A nanobody against an HPt domain from Aurantimonas manganoxydans

This site poses a problem of mixed chemistry. Its helices display leucines and valines, which favor a nonpolar cover, among charged and polar side chains that are costly to bury without a partner. The target is an HPt domain-containing protein from Aurantimonas manganoxydans, and the binder is a nanobody. All structures and changes in binding described here come from computation, not experiment.

Target sequence: MVSLAHSLPDDAFPPAGEGALRSPSGQRPIDLVHLARQTAGDRSLEREVLGLFVRHLQLVGVRLETAGGLELRQIAHTLKGACRNVGAFPLADAAEASERSGFDAASLAALRAEVDETLGFVTRLAR

Starting nanobody: QVQLVESGGGLVQAGGSLRLSCAASGYISDITYPGWYRQAPGKERELVAGIDLGLGFTYYADSVKGRFTISRDNAKNTVYLQMNSLKPEDTAVYYCAAISFSGGFYRYWGQGTQVTVSS

The two are predicted to dock like this:
């Protein structure tokens, strides 16, 4: 019974883009090993890079509320790069998925949720 | 690998203006976050202003917003800090700084330039 199997607890996972807490199994918003490698273990540099990333995410969060067209493409492009540099790979993937879908409503909702989750995580680290 | 040279510091009366310059040389294509920091005697070094070159936005410490303006001249690889309405509290050594990314993050500092604001 295919429909029964697909209606079981697997479907109980949070819907994509709904802001539900992410599964903790290897899905941290930032890969901290990657970040440590990219900053060569320099804690002062790491703190500053994360602070700059917080500013980036805050700006993106505001602009996503009103952006369309070319501006959305530019936001997603620059966000992907910044995220990959610091190790925010789930957010980079959400930005790329939005680009591939042409910024449909579902992918944009997922992107906004991932921005919020990543911002919360980084803010706790930067403090 | 990146060298940063500040200029334009000096003594100025309160209410006056100064413009600081920071010329970058070396492997400058990877610079992502050029900016200015300052350190007053007995205090920790603090961010004053910076540019995110990827998004093109500028950011400022609350204490200098509306008085200081950061800008850049890409052709000269130079970042400027226009400081208006200077106060004695702005007295500090001002440092140009940059963060680059090329297979990793790197931070560079200039030698510093003294700004003294007399009352």
């Amino acid at each position: 019974m295919v429909s029964l199997a697909h209606s079981l607890p697997d479907d109980a996972f949070p819907p994509a883009g709904e802001g539900a807490l992410r599964s903790p199994s290897g899905q941290r918003p930032i890969d901290l090993v990657h970040l440590a490698r990219q900053t060569a273990g320099d804690r002062s540099l790491e703190r500053e890079v994360l602070g700059l990333f917080v500013r980036h995410l805050q700006l993106v969060g505001v602009r996503l509320e009103t952006a369309g067209g070319l501006e959305l493409r530019q936001i997603a492009h620059t966000l992907k790069g910044a995220c990959r540099n610091v190790g925010a790979f789930p957010l980079a993937d959400a930005a790329e998925a939005s680009e591939r879908s042409g910024f449909d409503a579902a992918s944009l909702a997922a992107l906004r949720a991932e921005v919020d989750e990543t911002l919360g995580f980084v803010t706790r680290l930067a403090r | 690998q990146v060298q940063l040279v500040e200029s334009g510091g000096g003594l100025v009366q309160a209410g006056g203006s100064l413009r600081l310059s920071c010329a970058a040389s070396g492997y400058i294509s990877d610079i992502t976050y050029p900016g200015w920091y300052r350190q007053a005697p007995g205090k920790e070094r603090e961010l004053v202003a910076g540019i995110d070159l990827g998004l093109g936005f500028t950011y400022y410490a609350d204490s200098v917003k509306g008085r200081f303006t950061i800008s850049r001249d890409n052709a000269k690889n130079t970042v400027y800090l226009q400081m208006n309405s200077l106060k004695p509290e702005d007295t500090a050594v001002y440092y140009c700084a940059a963060i680059s990314f090329s297979g990793g993050f790197y931070r560079y500092w200039g030698q510093g330039t003294q700004v003294t604001v007399s009352s």

Numbering is sequential along each chain, not by an antibody scheme. At the outset, the binder's CDR3 places F105 against target Q38, T39, L45, V49, N85 and V86, with F101 beside Q38 and N85. Binder I99, R107 and framework Y37 gather around target E48, while Y33 in CDR1 and Y59 in CDR2 cover target L52. Each round changes the best design so far, called the parent, and is judged against it.

Round 1. G54W with R107G is a large predicted loss for binding. In CDR2, G54 only grazes target T78, whereas tryptophan reaches target H56, A82 and N85. But glycine at 107 gives up the salt bridge to target E48 and most of the contact with L45, and binder G104 loses its backbone hydrogen bond to target Q38. The missing charge pair or the added bulk could be responsible. Both changes are dropped.

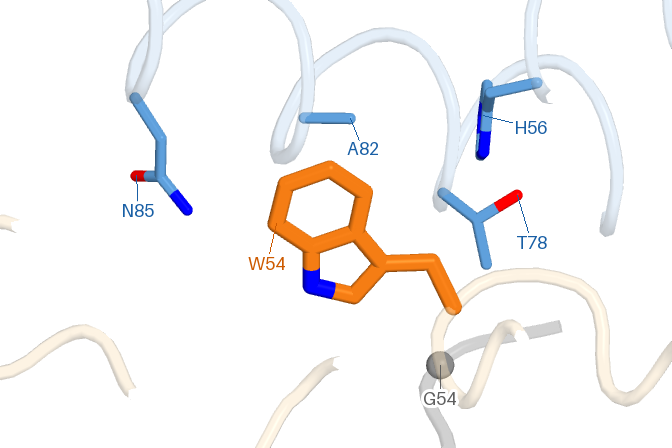
G54W near target H56, T78, A82 and N85, with the old side chain gray, the new one orange and target residues blue. Here and below, any dashes link polar atoms that lie close in one sampled model; the text counts only contacts that most of the models share.

Round 2. R107K improves predicted affinity for the target. Like arginine, lysine lays its hydrocarbon stem against target L45 and forms a salt bridge with E48. The contacts are the same, so they do not explain the gain. This design becomes the parent.

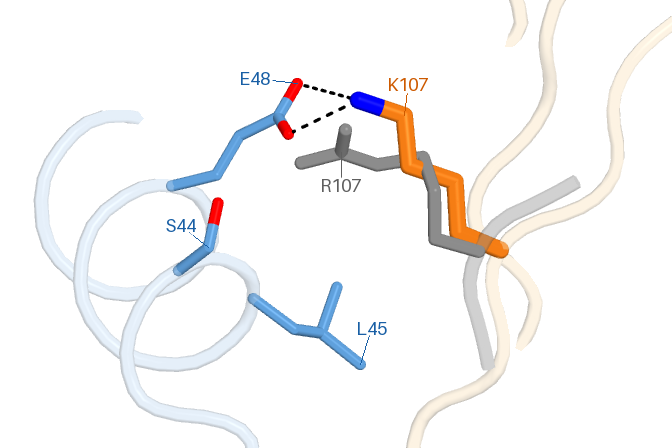
R107K beside target S44, L45 and E48.

Round 3. The computed affinity conferred by L55I with Y106R exceeds the parent's. Binder L55 rests against target H56, L59 and T78, while isoleucine keeps only H56. Binder D52 and F57 also lose their contacts with H56. In CDR3, Y106 merely brushes target L45, and arginine brushes L45 and Q38. These thinner contacts offer no clear reason for the gain, and neither change can be credited alone. Both are carried forward.

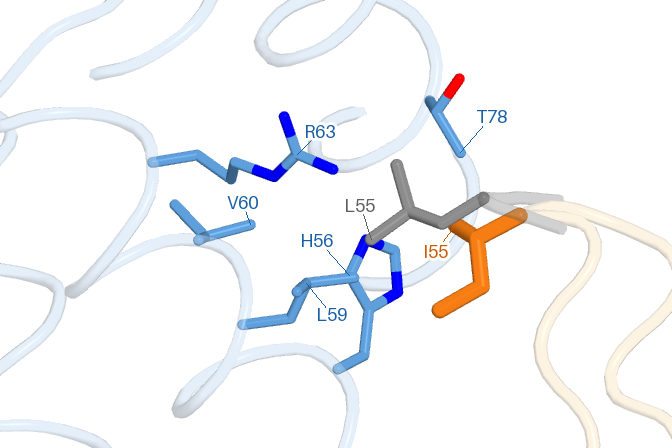
L55I with target H56, L59, V60, R63 and T78.

Round 4. F57L with I99V leaves predicted affinity much lower. In CDR2, position 57 trades contact with target R55 for L59. Valine, a carbon shorter than I99, leaves target L45 and E48 and touches L52 instead. Binder K107 also slips off L45, and Y37 no longer lies against E48. A loosened fit around that target pair is a plausible cause, though F57L may contribute. The parent stays.

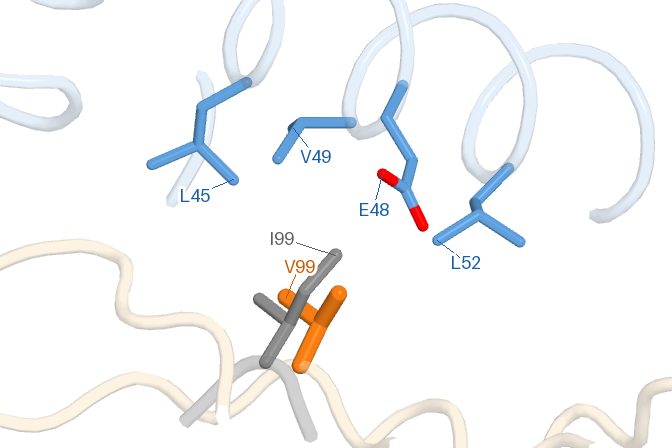
I99V among target L45, E48, V49 and L52.

Round 5. Given I99R and R106K, binding is expected to be greatly diminished. No reliable bound arrangement emerges, so the new contacts are unknown. R106K preserves the charge at a peripheral position, whereas I99R puts a long, charged side chain where isoleucine meets target L45 and E48. That makes I99R the likelier culprit, despite the nearby acid. Neither is kept.

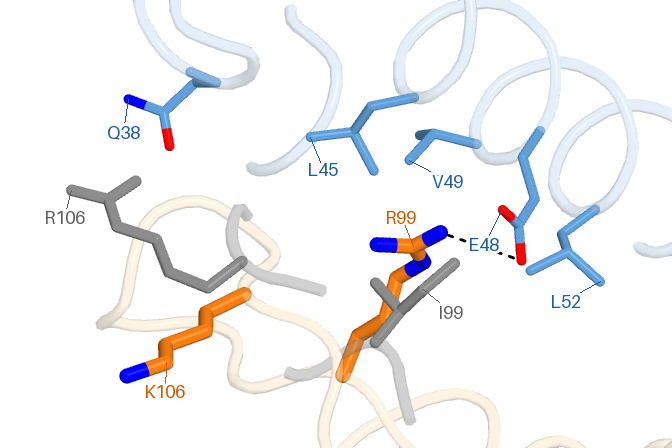
I99R and R106K, with target Q38, L45, E48, V49 and L52.

Round 6. G56S with F101Y is a predicted gain for binding. Binder position 56 makes no consistent contact as glycine or serine. Tyrosine at 101 keeps phenylalanine's ring contacts with target Q38 and N85 and adds a hydrogen bond to Q38. A ring with a polar tip seems well suited to these amides, although serine could be acting through the shape of CDR2. Both changes enter the parent.

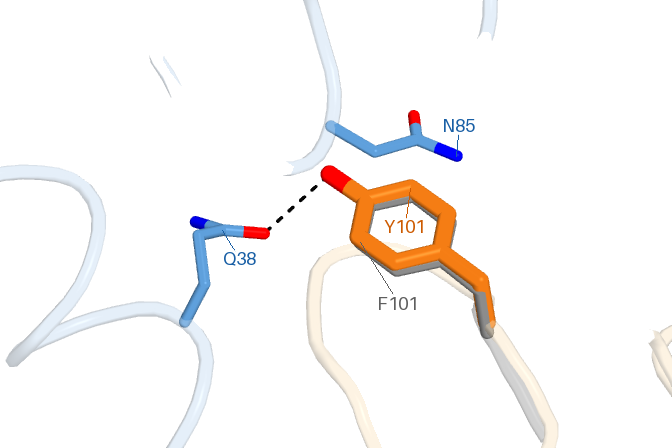
F101Y beside target Q38 and N85.

Round 7. Y33R with G103E sharply weakens predicted affinity. The variant cannot be placed on the target with confidence. In the parent, Y33 covers target L52 and G103 just skims Q38. Arginine is probably a poor cover for a leucine, but glutamate may also disturb CDR3 by replacing a flexible glycine. The pair is discarded.

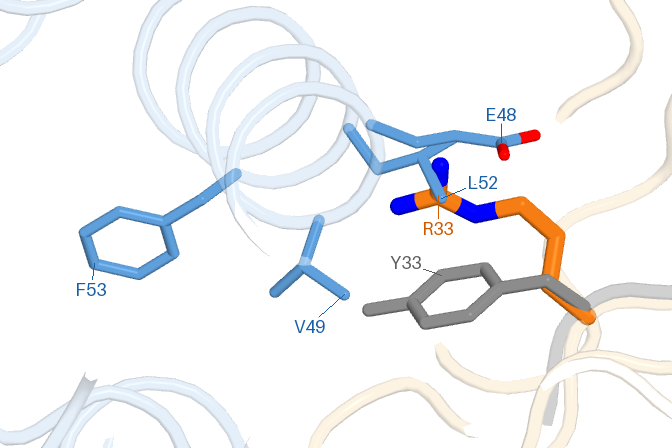
Y33R, with the variant laid onto the parent's pose, near target E48, V49, L52 and F53.

Round 8. The modelled affinity conferred by Y101M with G104Q trails the parent's. Methionine touches target V49 and N85 but gives up tyrosine's packing and hydrogen bond with Q38. Glutamine, unlike G104, lies firmly against Q38 and hydrogen-bonds to the backbone of target R37. Meanwhile, binder F105 loses target V86. The new contacts at the loop tip apparently do not repay these losses, and the parent stands.

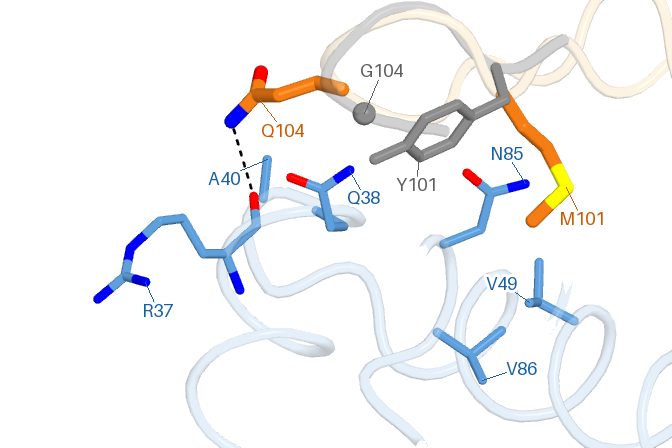
Y101M and G104Q, with target R37, Q38, V49, N85 and V86.

Round 9. Y59Q with Y101H leaves computed affinity far lower. Binder Y59 spans target L52 and R55, whereas glutamine offers only a hydrogen bond to R55. Histidine at 101 hydrogen-bonds to target Q38 and N85 but no longer packs against Q38, and binder K107 loses target L45. The added hydrogen bonds seem not to make up for the lost packing. Neither change is retained.

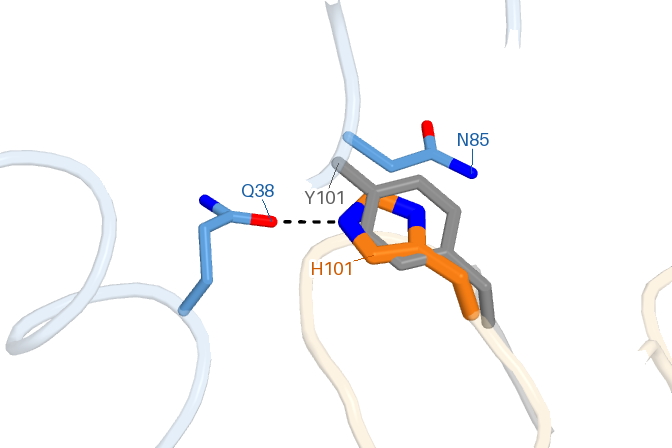
Y101H next to target Q38 and N85.

Round 10. With Y101M and G104P, the model expects diminished binding. Methionine holds only target N85, and proline, in place of a glycine that skims Q38, sits lightly by target R37 and Q38. As in round 8, the hydrogen bond from 101 to Q38 disappears and binder F105 loses target V86. The repetition points toward Y101M, although both rounds also remove G104. The parent is unchanged.

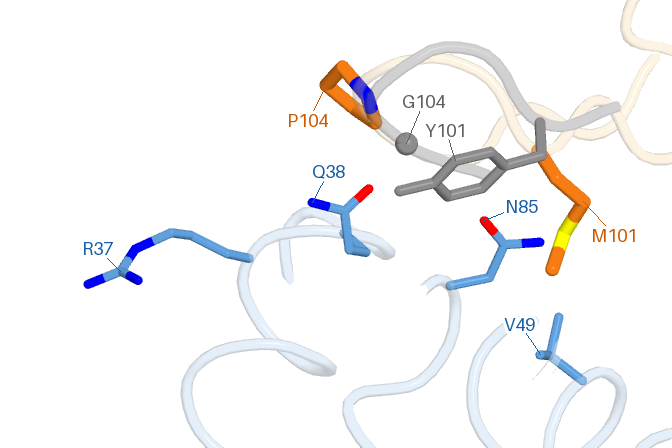
Y101M and G104P, with target R37, Q38, V49 and N85.

Round 11. G54A with F105Y is predicted to be about binding-neutral. Alanine, like glycine, only grazes target T78. Tyrosine reproduces the contacts of F105, including its backbone-to-backbone hydrogen bond with target Q38. There appears to be room for the hydroxyl, but it finds no new partner. The parent keeps G54 and F105.

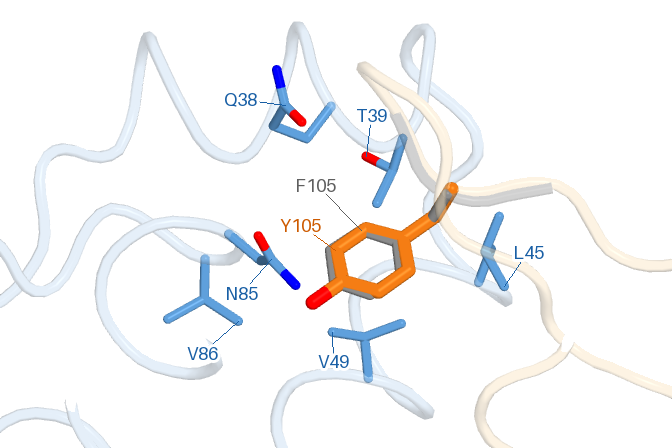
F105Y among target Q38, T39, L45, V49, N85 and V86.

Round 12. D30S with G54D leaves predicted affinity essentially as is. Position 30, in CDR1, makes no lasting contact either way, and aspartate at 54 has the same faint contact with target T78 as glycine. These positions seem too peripheral for the moved charge to matter. Neither change is adopted.

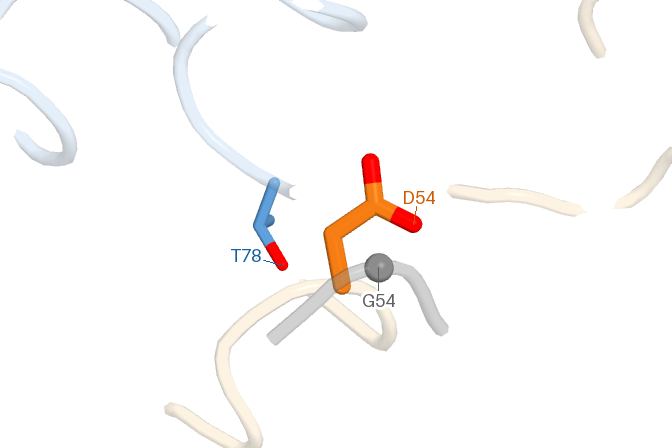
G54D near target T78.

Round 13. The expected affinity conferred by F57Q with Y101H roughly equals the parent's. Binder F57 lies against target R55 and L59, which glutamine hardly reaches. Histidine at 101 stops packing against target Q38 but keeps the hydrogen bond to it and the contact with N85. Since Y101H is tolerated here, Y59Q becomes the main suspect in round 9. The parent remains.

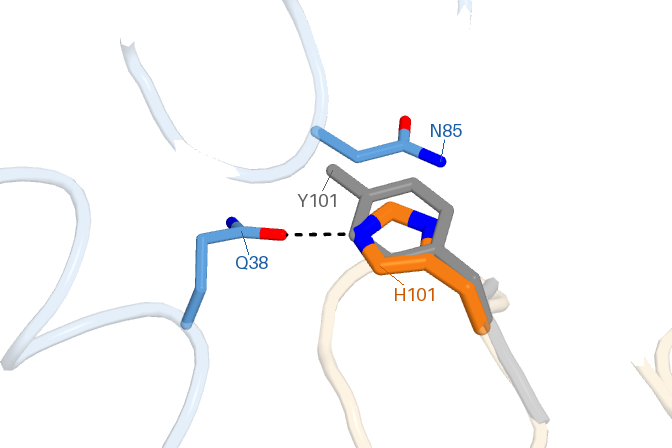
Y101H with target Q38 and N85.

Round 14. Y33F with Y59F leaves predicted affinity lower. Each change removes only a hydroxyl. Both rings still meet target L52, and F59 still meets R55. Elsewhere, binder K107 shifts off target L45 toward E48, while CDR2 gains hydrogen bonds to target H56 and T78. The contacts give no clear explanation, nor do they show which hydroxyl matters. Both tyrosines stay.

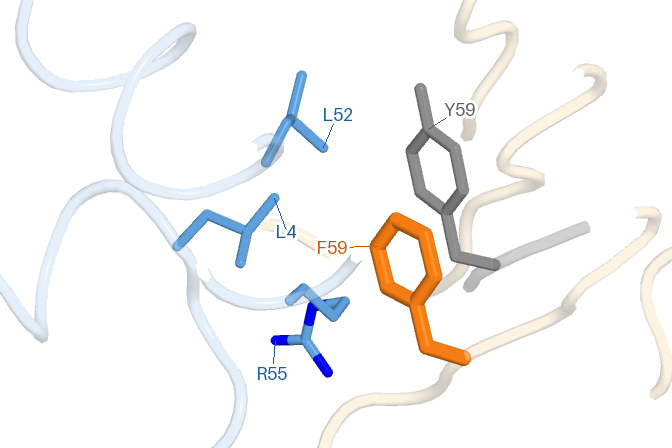
Y59F beside target L4, L52 and R55.

Round 15. Given F57D and Y59M, binding is expected to be about unaltered. Aspartate keeps phenylalanine's contacts with target R55 and L59 and adds a salt bridge to R55, which also gains a hydrogen bond from the backbone of binder T58. Methionine spans target L52 and R55 as tyrosine does. Nonpolar reach may therefore be enough at 59, unless the salt bridge is masking a loss. The parent is kept.

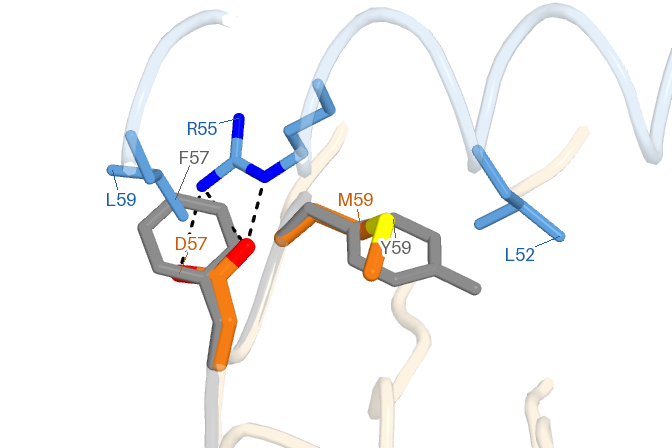
F57D and Y59M, with target L52, R55 and L59.

Round 16. Y33E with F105Y is a large predicted loss for binding. Tyrosine again preserves the contacts of F105, and glutamate still touches target L52 as Y33 does. Because F105Y is tolerated in round 11, Y33E is the probable cause. A carboxylate against a leucine, close to the target's acidic E48, is likely to be costly. Both changes are dropped.

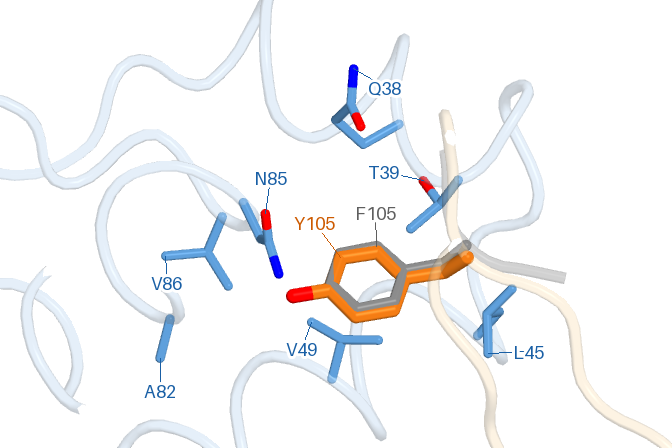
F105Y with target Q38, T39, L45, V49, N85 and V86.

The best design is the one from round 6, carrying L55I, G56S, F101Y, Y106R and R107K. Its interface is modelled with confidence, and its predicted binding is far better than that of the starting nanobody.

Final nanobody: QVQLVESGGGLVQAGGSLRLSCAASGYISDITYPGWYRQAPGKERELVAGIDLGISFTYYADSVKGRFTISRDNAKNTVYLQMNSLKPEDTAVYYCAAISYSGGFRKYWGQGTQVTVSS

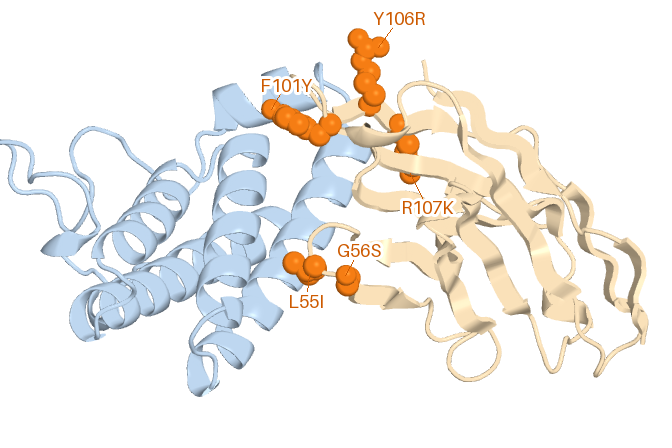
The final complex, with the target pale blue, the binder pale orange and side chains that differ from the start as orange spheres.

The predictions favor a binder that covers this target's nonpolar patches and supplies partners for the polar groups beside them. In CDR3, they favor phenylalanine or tyrosine at 105, lying among target T39, L45, V49 and V86 with its backbone bonded to Q38. At 101 they favor a ring that can hydrogen-bond to target Q38: tyrosine, with histidine a possible substitute. Around target L45 and E48, the best design has isoleucine at 99 and lysine, preferred over arginine, at 107, alongside framework Y37, which is never varied. Over target L52, they favor tyrosine at 33 and tyrosine or perhaps methionine at 59.

Binder positions 30 and 57 appear more forgiving, as does 54 with small side chains. The changes to avoid, all inferred from paired changes, are a charge at 33, valine or arginine at 99, glutamine at 59, methionine at 101, loss of both hydroxyls at 33 and 59, and tryptophan at 54 combined with loss of the positive charge at 107.